A tryptophan on a loop, with charged and aromatic residues nearby, marks the site studied here on the sugar lactone lactonase YvrE from Bacteroidota. All structures and binding outcomes below are computed predictions, not laboratory measurements.

Target sequence: MKTNLLGLIMVLFLFAGQASAQKLEKVWETSEEMKTPESVLYHEDKDVIYVANINDNPSEKDGNGFITILNPDGSVKEYKWVENLSAPKGMAVYDGKLYVADIDQLVEIDIEQGVILKKYDAPNAVFLNDVAACMNGMIFVTDTRTAKIHVLHNGNFSVWLEGEPFESPNGLFTEGGKLYVGDNNVYEVDVKTKKVKQIIADTGGVDGLEKNNEGEFVFSNWPGRIFVHKNGENIKLHDSTAQEINTADIDFALKYNWVLVPTFFDNRVVAYKIIEQ

Starting minibinder: MKERVKRLVFYVLYELGVDFVGFYYRLRKIAKKRPPTLKDLGELIASMSDKAKERARKLIEEFLKENGLTEEDL

Here is the predicted structure of the unmutated complex.
Amino acid sequence: MKTNLLGLIMVLFLFAGQASAQKLEKVWETSEEMKTPESVLYHEDKDVIYVANINDNPSEKDGNGFITILNPDGSVKEYKWVENLSAPKGMAVYDGKLYVADIDQLVEIDIEQGVILKKYDAPNAVFLNDVAACMNGMIFVTDTRTAKIHVLHNGNFSVWLEGEPFESPNGLFTEGGKLYVGDNNVYEVDVKTKKVKQIIADTGGVDGLEKNNEGEFVFSNWPGRIFVHKNGENIKLHDSTAQEINTADIDFALKYNWVLVPTFFDNRVVAYKIIEQ
Amino acid sequence: MKERVKRLVFYVLYELGVDFVGFYYRLRKIAKKRPPTLKDLGELIASMSDKAKERARKLIEEFLKENGLTEEDL
Repeated sequence: MKTNLLGLIMVLFLFAGQASAQKLEKVWETSEEMKTPESVLYHEDKDVIYVANINDNPSEKDGNGFITILNPDGSVKEYKWVENLSAPKGMAVYDGKLYVADIDQLVEIDIEQGVILKKYDAPNAVFLNDVAACMNGMIFVTDTRTAKIHVLHNGNFSVWLEGEPFESPNGLFTEGGKLYVGDNNVYEVDVKTKKVKQIIADTGGVDGLEKNNEGEFVFSNWPGRIFVHKNGENIKLHDSTAQEINTADIDFALKYNWVLVPTFFDNRVVAYKIIEQ
Repeated sequence: MKERVKRLVFYVLYELGVDFVGFYYRLRKIAKKRPPTLKDLGELIASMSDKAKERARKLIEEFLKENGLTEEDL
């Protein structure tokens, strides 16, 4: 029988033109109640997850915020590991320390001892949000309200970059001498030259900004959206906005291939894997 | 009428995201005492940057379109 070459080509063309559908499949969620978790961070060397608990008011310096440590299965290892924070948000690990943004301060925690070593003041900071560590020891921190990026380097915590194009900078990711800044788009900043270019458009307000094992950006919008940027497109993986379940400052746990999601006012941390439909 | 305005105000502040989470939090506390009004939304928008005001206007338009409403219905 002569296979219809035109029919075979049409089938191959239709199949090849069909975009792969992706979604999130839940692996686990916390059984212990978190307290307005804004940020999660997987620490591969320790195989633990840090959770920044705001504990109610996200803008008040009330001293009731704390860091939880989770095991990789979502169980609590230590519920109030480090206390006496106010509204802890983004976190990064560098050189045995955990750096945490807390309204107008960057807090340095000794991971082995579980104690606060120092609090760095940022004069005129209003809403320090995400933190990313560069391998050269620069610790970057966004202030979403003032539209500034701060840096801690060699004990000096000060404004590093400000002005256009930033409007509401939040999510941060560092790689290869670049700082990636989530705003209403994603910008790439060359750390040496401070040259800024837009690399992803129309993201909505980016809260978490990470890369998966394929090197693709995975980012969240606080109202409840998570996307992967693949082949020049923002592909929606998750949308819980109708249920008012937040997706705040996510992390990607490379070892497990998971998106870790703090649900803010929903008081959970949820682990998801990305699957093909 | 008052339910539509409540839904609009919460929609806008929720979708504006974490920048305005303090306003969202405060508005939820107010709403336990009285219905939020267009004046409440207007005062919050007036305090925003020009770019944030534009984002808020787009969210208002999206809400109205998605619900089959016009500004006159509010």

Mutations are always in the 74-residue binder. Higher residue numbers belong to the target, and lower-numbered target residues are identified as such.

Does the starting design bind worse with alanine in place of Val18 and glutamate in place of Phe23?

Result: No, it is predicted to bind far better, and both mutations are kept. Phe23 had no steady contact, whereas Glu23, on helix 2, forms a salt bridge with target Arg145. Loop residue Ala18 loses Phe127 but still touches Trp222. Either change could contribute.

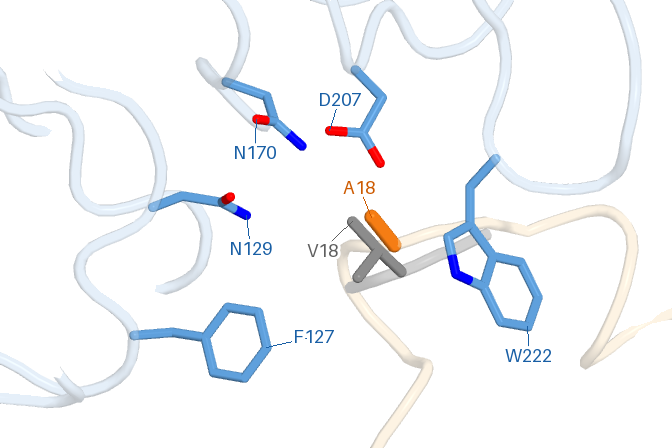
Alanine in place of Val18 near Phe127 and Trp222, with the old side chain gray, the new orange and target residues blue. Here and below, any dashes link polar atoms that lie close in one sampled model; the description keeps to bonds found in a majority of the models.

Only improvements fit the budget: do asparagine in place of Tyr14, tyrosine in place of Arg28 and lysine in place of Arg55 qualify?

Result: They don't; predicted binding falls far below the best design so far. On helix 1, Asn14 touches Pro223 but loses tyrosine's hydrogen bonds and its packing against Trp222 and Glu244. Position 28 stops grazing Phe265, and helix 4 loses salt bridges to Glu164 and Glu167.

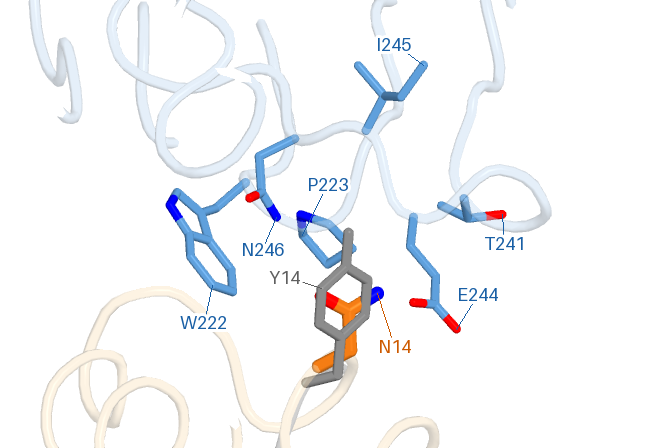
Asparagine in place of Tyr14, near Trp222 and Pro223.

Will the target be bound less tightly with asparagine in place of Tyr25 and methionine in place of Arg28?

Result: Yes, far less tightly in the prediction, with no reliable placement. Tyr25, on helix 2, had hydrogen-bonded to target Asp56 and lain against target Asn57, Pro58 and Phe265, a surface asparagine probably cannot cover.

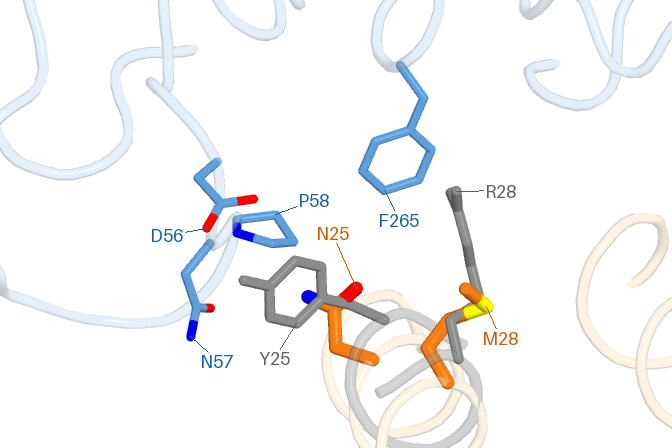
Asparagine in place of Tyr25 and methionine in place of Arg28, overlaid on the earlier pose near target Asp56 and Phe265.

What is the binding consequence of serine in place of Tyr25 and tyrosine in place of Arg28?

Result: Greatly reduced predicted binding, with an uncertain pose. A ring at 28, where arginine only brushed Phe265, apparently cannot replace the one at 25.

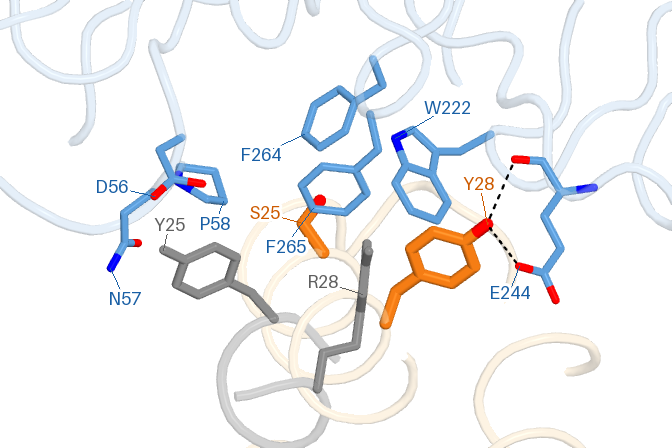
Serine in place of Tyr25 and tyrosine in place of Arg28, near target Asp56 and Phe265.

Would isoleucine in place of Ala18 and alanine in place of Arg55 be an upgrade?

Result: No, a large predicted downgrade. Ile18 still meets Trp222, but the binder shifts, Tyr24 leaves that ring, and the bridges to Glu164 and Glu167 disappear. Added bulk, lost charge or both may be responsible.

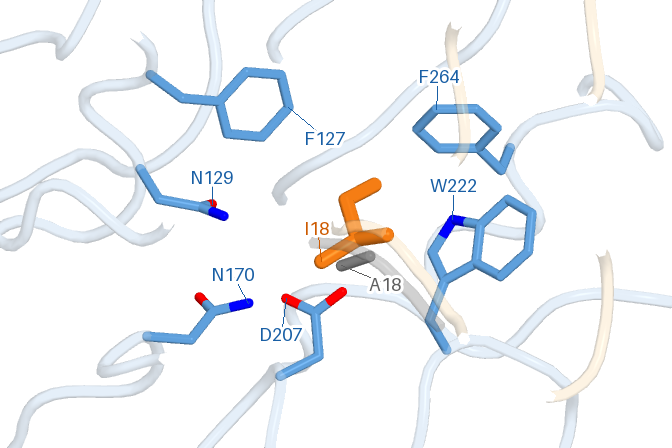
Isoleucine in place of Ala18, near Phe127 and Trp222.

Is binding worse with glycine in place of Tyr14 and tryptophan in place of Tyr24?

Result: Yes, it is predicted to be far worse, without a dependable pose. Both tyrosines had rested on Trp222. Glycine may loosen helix 1, and tryptophan may crowd position 24.

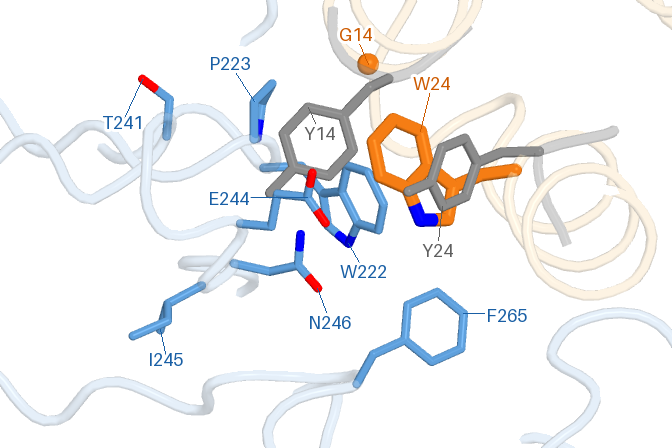
Glycine in place of Tyr14 and tryptophan in place of Tyr24, near Trp222 and Phe265.

Do glutamine in place of Glu23 and glutamate in place of Lys51 qualify as an improvement?

Result: They don't; predicted binding goes down. Neutral Gln23 loses the bridge to Arg145, while Glu51 loses contact with Glu164 and Glu167, which probably repel it.

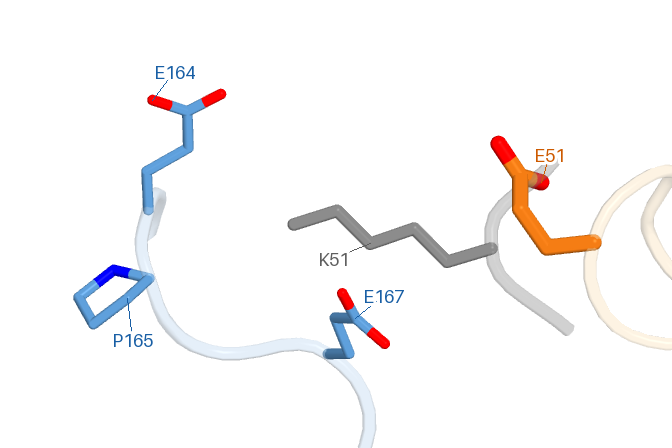
Glutamate in place of Lys51, near Glu164 and Glu167.

Will the target be held less tightly with methionine in place of Tyr14, glutamate in place of Tyr25 and aspartate in place of Lys51?

Result: Yes, far less tightly as modelled. The variant gives up two packed rings and the charge paired with Glu164, and its placement is too uncertain to reveal new contacts.

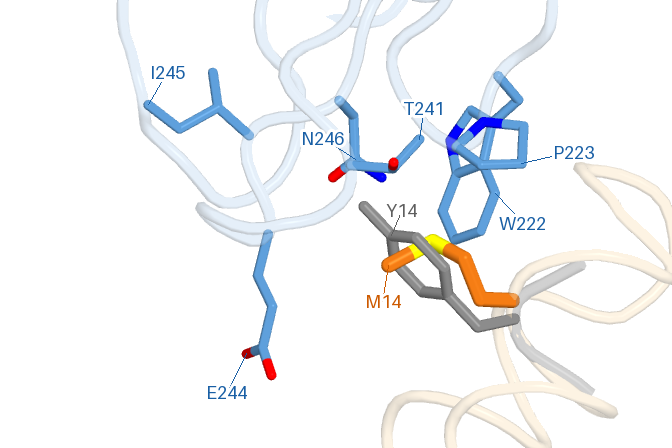
Methionine in place of Tyr14, near Trp222 and Pro223.

How does binding respond to tryptophan in place of Tyr14 and arginine in place of Glu23?

Result: Predicted binding is reduced. Trp14 keeps tyrosine's packing and reaches Phe265, but drops the hydrogen bond to Asn246. Arg23 cannot bridge to the like-charged Arg145, and these losses may outweigh the extra packing.

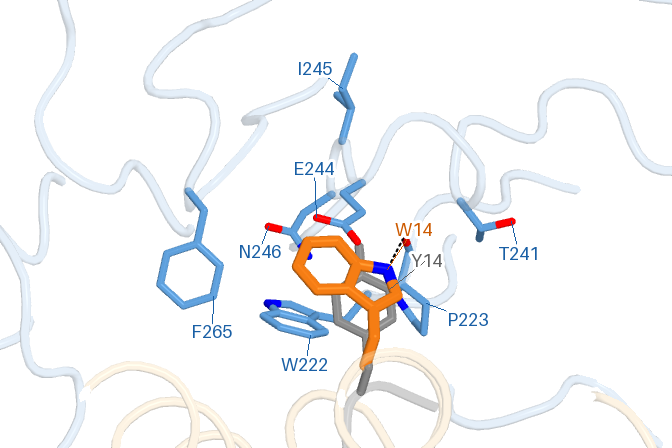
Tryptophan in place of Tyr14, near Trp222 and Phe265.

Suppose the binder has lysine in place of Tyr14, alanine in place of Asp19 and methionine in place of Lys51: is that an upgrade?

Result: Yes, a predicted upgrade, and all three carry forward. Lys14 retains only Pro223. Ala19 keeps Thr144 and a backbone hydrogen bond to Arg145, but loses aspartate's Arg145 salt bridge and Ser168 contacts. Met51 touches Glu167 without bridging to Glu164. These thinner contacts do not explain the gain.

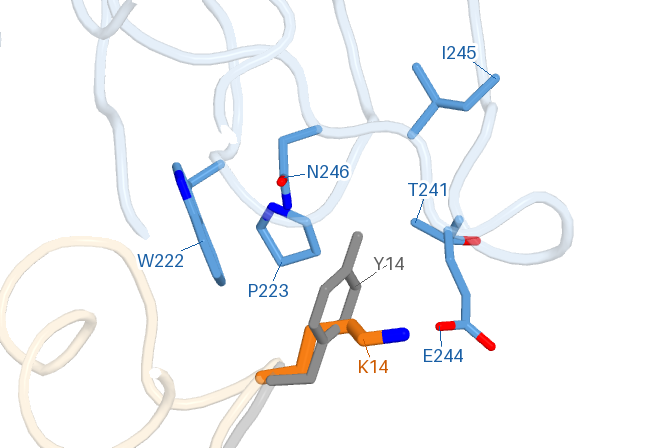
Lysine in place of Tyr14, near Pro223 and Glu244.

Is a variant with arginine in place of Lys14, arginine in place of Glu15 and serine in place of Arg28 worse than the best design so far?

Result: Yes, it is expected to bind far worse. Arg14 trades Pro223 for a bridge to Glu244, while Ser28 loses Phe265. Position 15 loses Pro223 and its bridge to Arg225, which plausibly repels arginine.

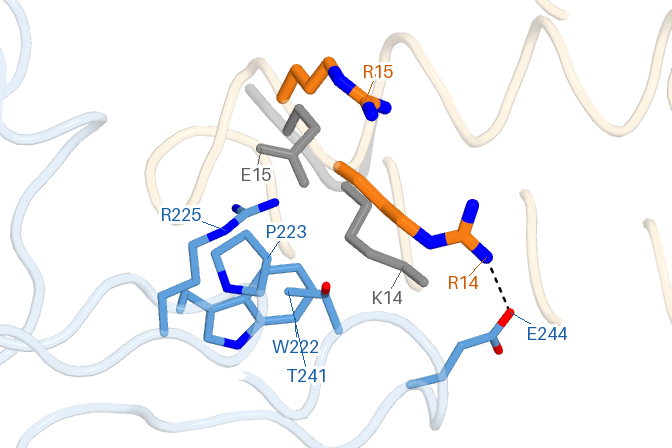
Arginine in place of both Lys14 and Glu15, near Arg225 and Glu244.

If only gains count, do histidine in place of Phe20 and lysine in place of Met51 qualify?

Result: They do; predicted binding goes up, and both are kept. Loop residue His20 lies against Arg145 as phenylalanine did. Lys51 restores the bridge to Glu164, a plausible but unisolated source of the gain.

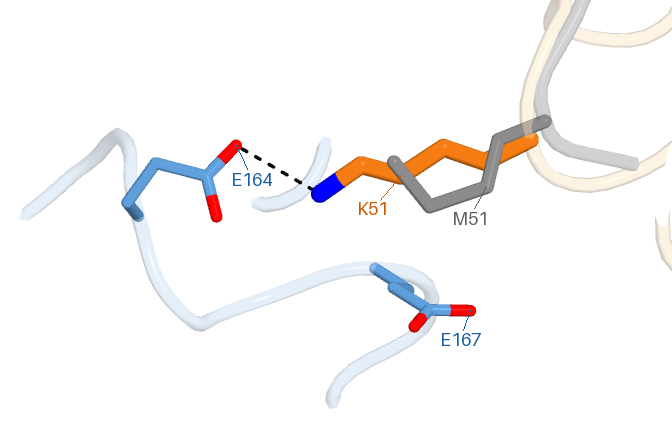
Lysine in place of Met51, near Glu164 and Glu167.

Will binding be less tight with proline in place of Ala19 and lysine in place of Ser47?

Result: No, about equally tight by prediction, and neither is kept. Pro19 preserves the backbone bond to Arg145 and adds contact with Ser168. Loop position 47 still only grazes Arg145.

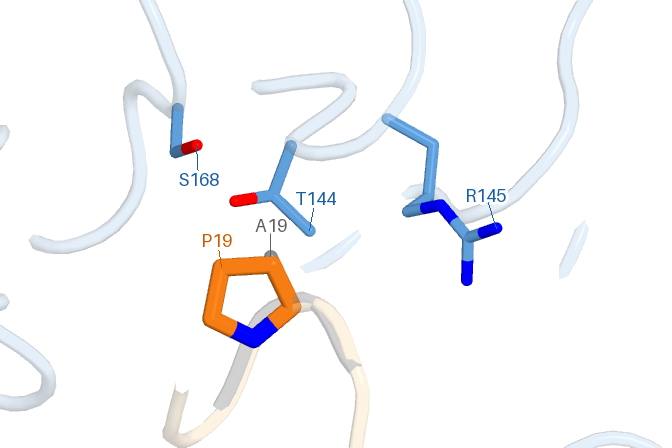
Proline in place of Ala19, near Thr144, Arg145 and Ser168.

What follows from leucine in place of Ala19, phenylalanine in place of Val21 and methionine in place of Arg28?

Result: Greatly reduced computed binding. Leu19 loses the backbone bond to Arg145, while Met28 still touches Phe265. On helix 2, Phe21 keeps valine's contacts and reaches target Glu38, perhaps overfilling the space.

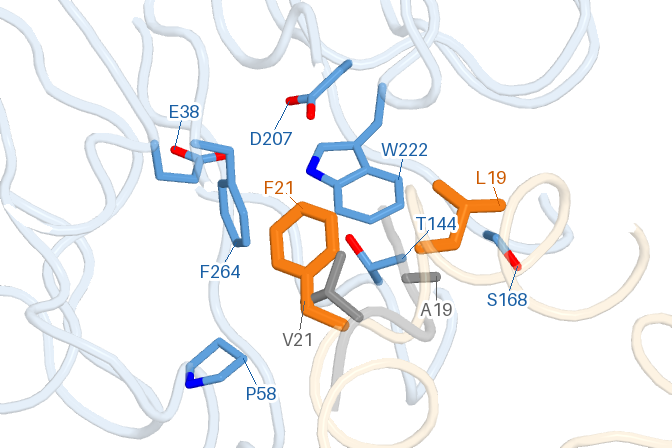
Phenylalanine in place of Val21 and leucine in place of Ala19, near target Glu38, Thr144 and Trp222.

Would lysine in place of Glu15, phenylalanine in place of Glu23 and phenylalanine in place of Arg28 upgrade binding?

Result: No, a large predicted downgrade, with no trustworthy pose. Removing the acidic partners of Arg225 and Arg145 probably contributes.

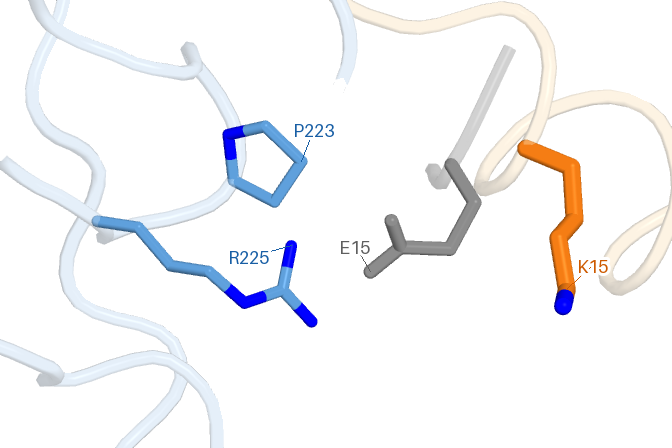
Lysine in place of Glu15, near Pro223 and Arg225.

Is the binder worse with arginine in place of Lys14 and isoleucine in place of Ala19?

Result: No, it is predicted to bind about the same, and neither is kept. Arg14 adds a bridge to Glu244 and a hydrogen bond to Thr241's backbone, and Ile19 adds packing against Arg145. However, Glu23 loses its bridge and Lys51 switches its own from Glu164 to Glu167, so the changes may cancel.

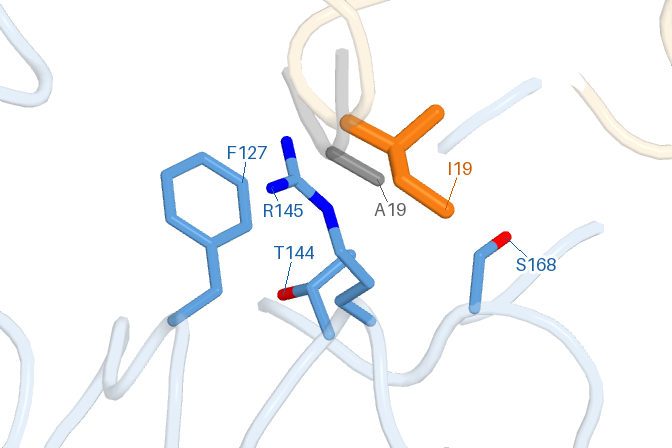
Isoleucine in place of Ala19, near Thr144 and Arg145.

The best design overall, predicted to bind far better than the start, differs from it by Lys14, Ala18, Ala19, His20 and Glu23: MKERVKRLVFYVLKELGAAHVGEYYRLRKIAKKRPPTLKDLGELIASMSDKAKERARKLIEEFLKENGLTEEDL

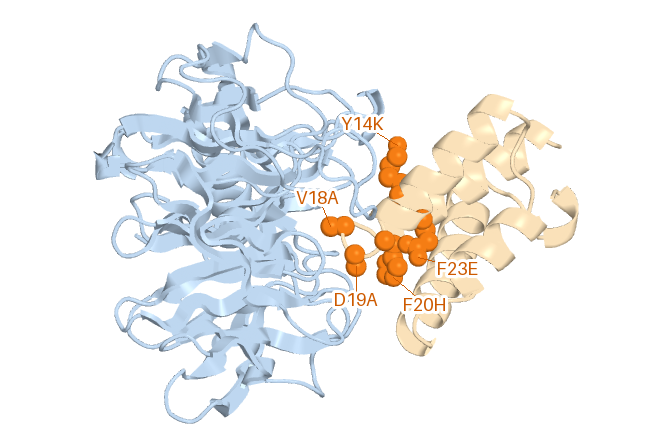
The final complex, with the target pale blue, the binder pale orange and side chains that differ from the start as orange spheres.

The predictions favor a nonpolar center on helix 2: compact Val21 against target Pro58, Phe127, Trp222 and Phe264, Tyr24 against Trp222 and Phe265, and Tyr25 offering both a ring and a hydrogen bond to target Asp56. In the preceding loop, they favor a small residue at 18 and one at 19 that preserves the backbone bond to Arg145. Position 14 needs no ring, since lysine or arginine serves.

Around this center, they favor complementary charges: Glu15 for Arg225, Glu23 for Arg145, and Lys51 and Arg55 for Glu164 and Glu167. They disfavor charge reversal at 15, 23 or 51, extra bulk at 18, 21 or 24, and replacing Tyr25, Arg28 or Arg55. Because every variant combines mutations, each of these preferences remains an inference.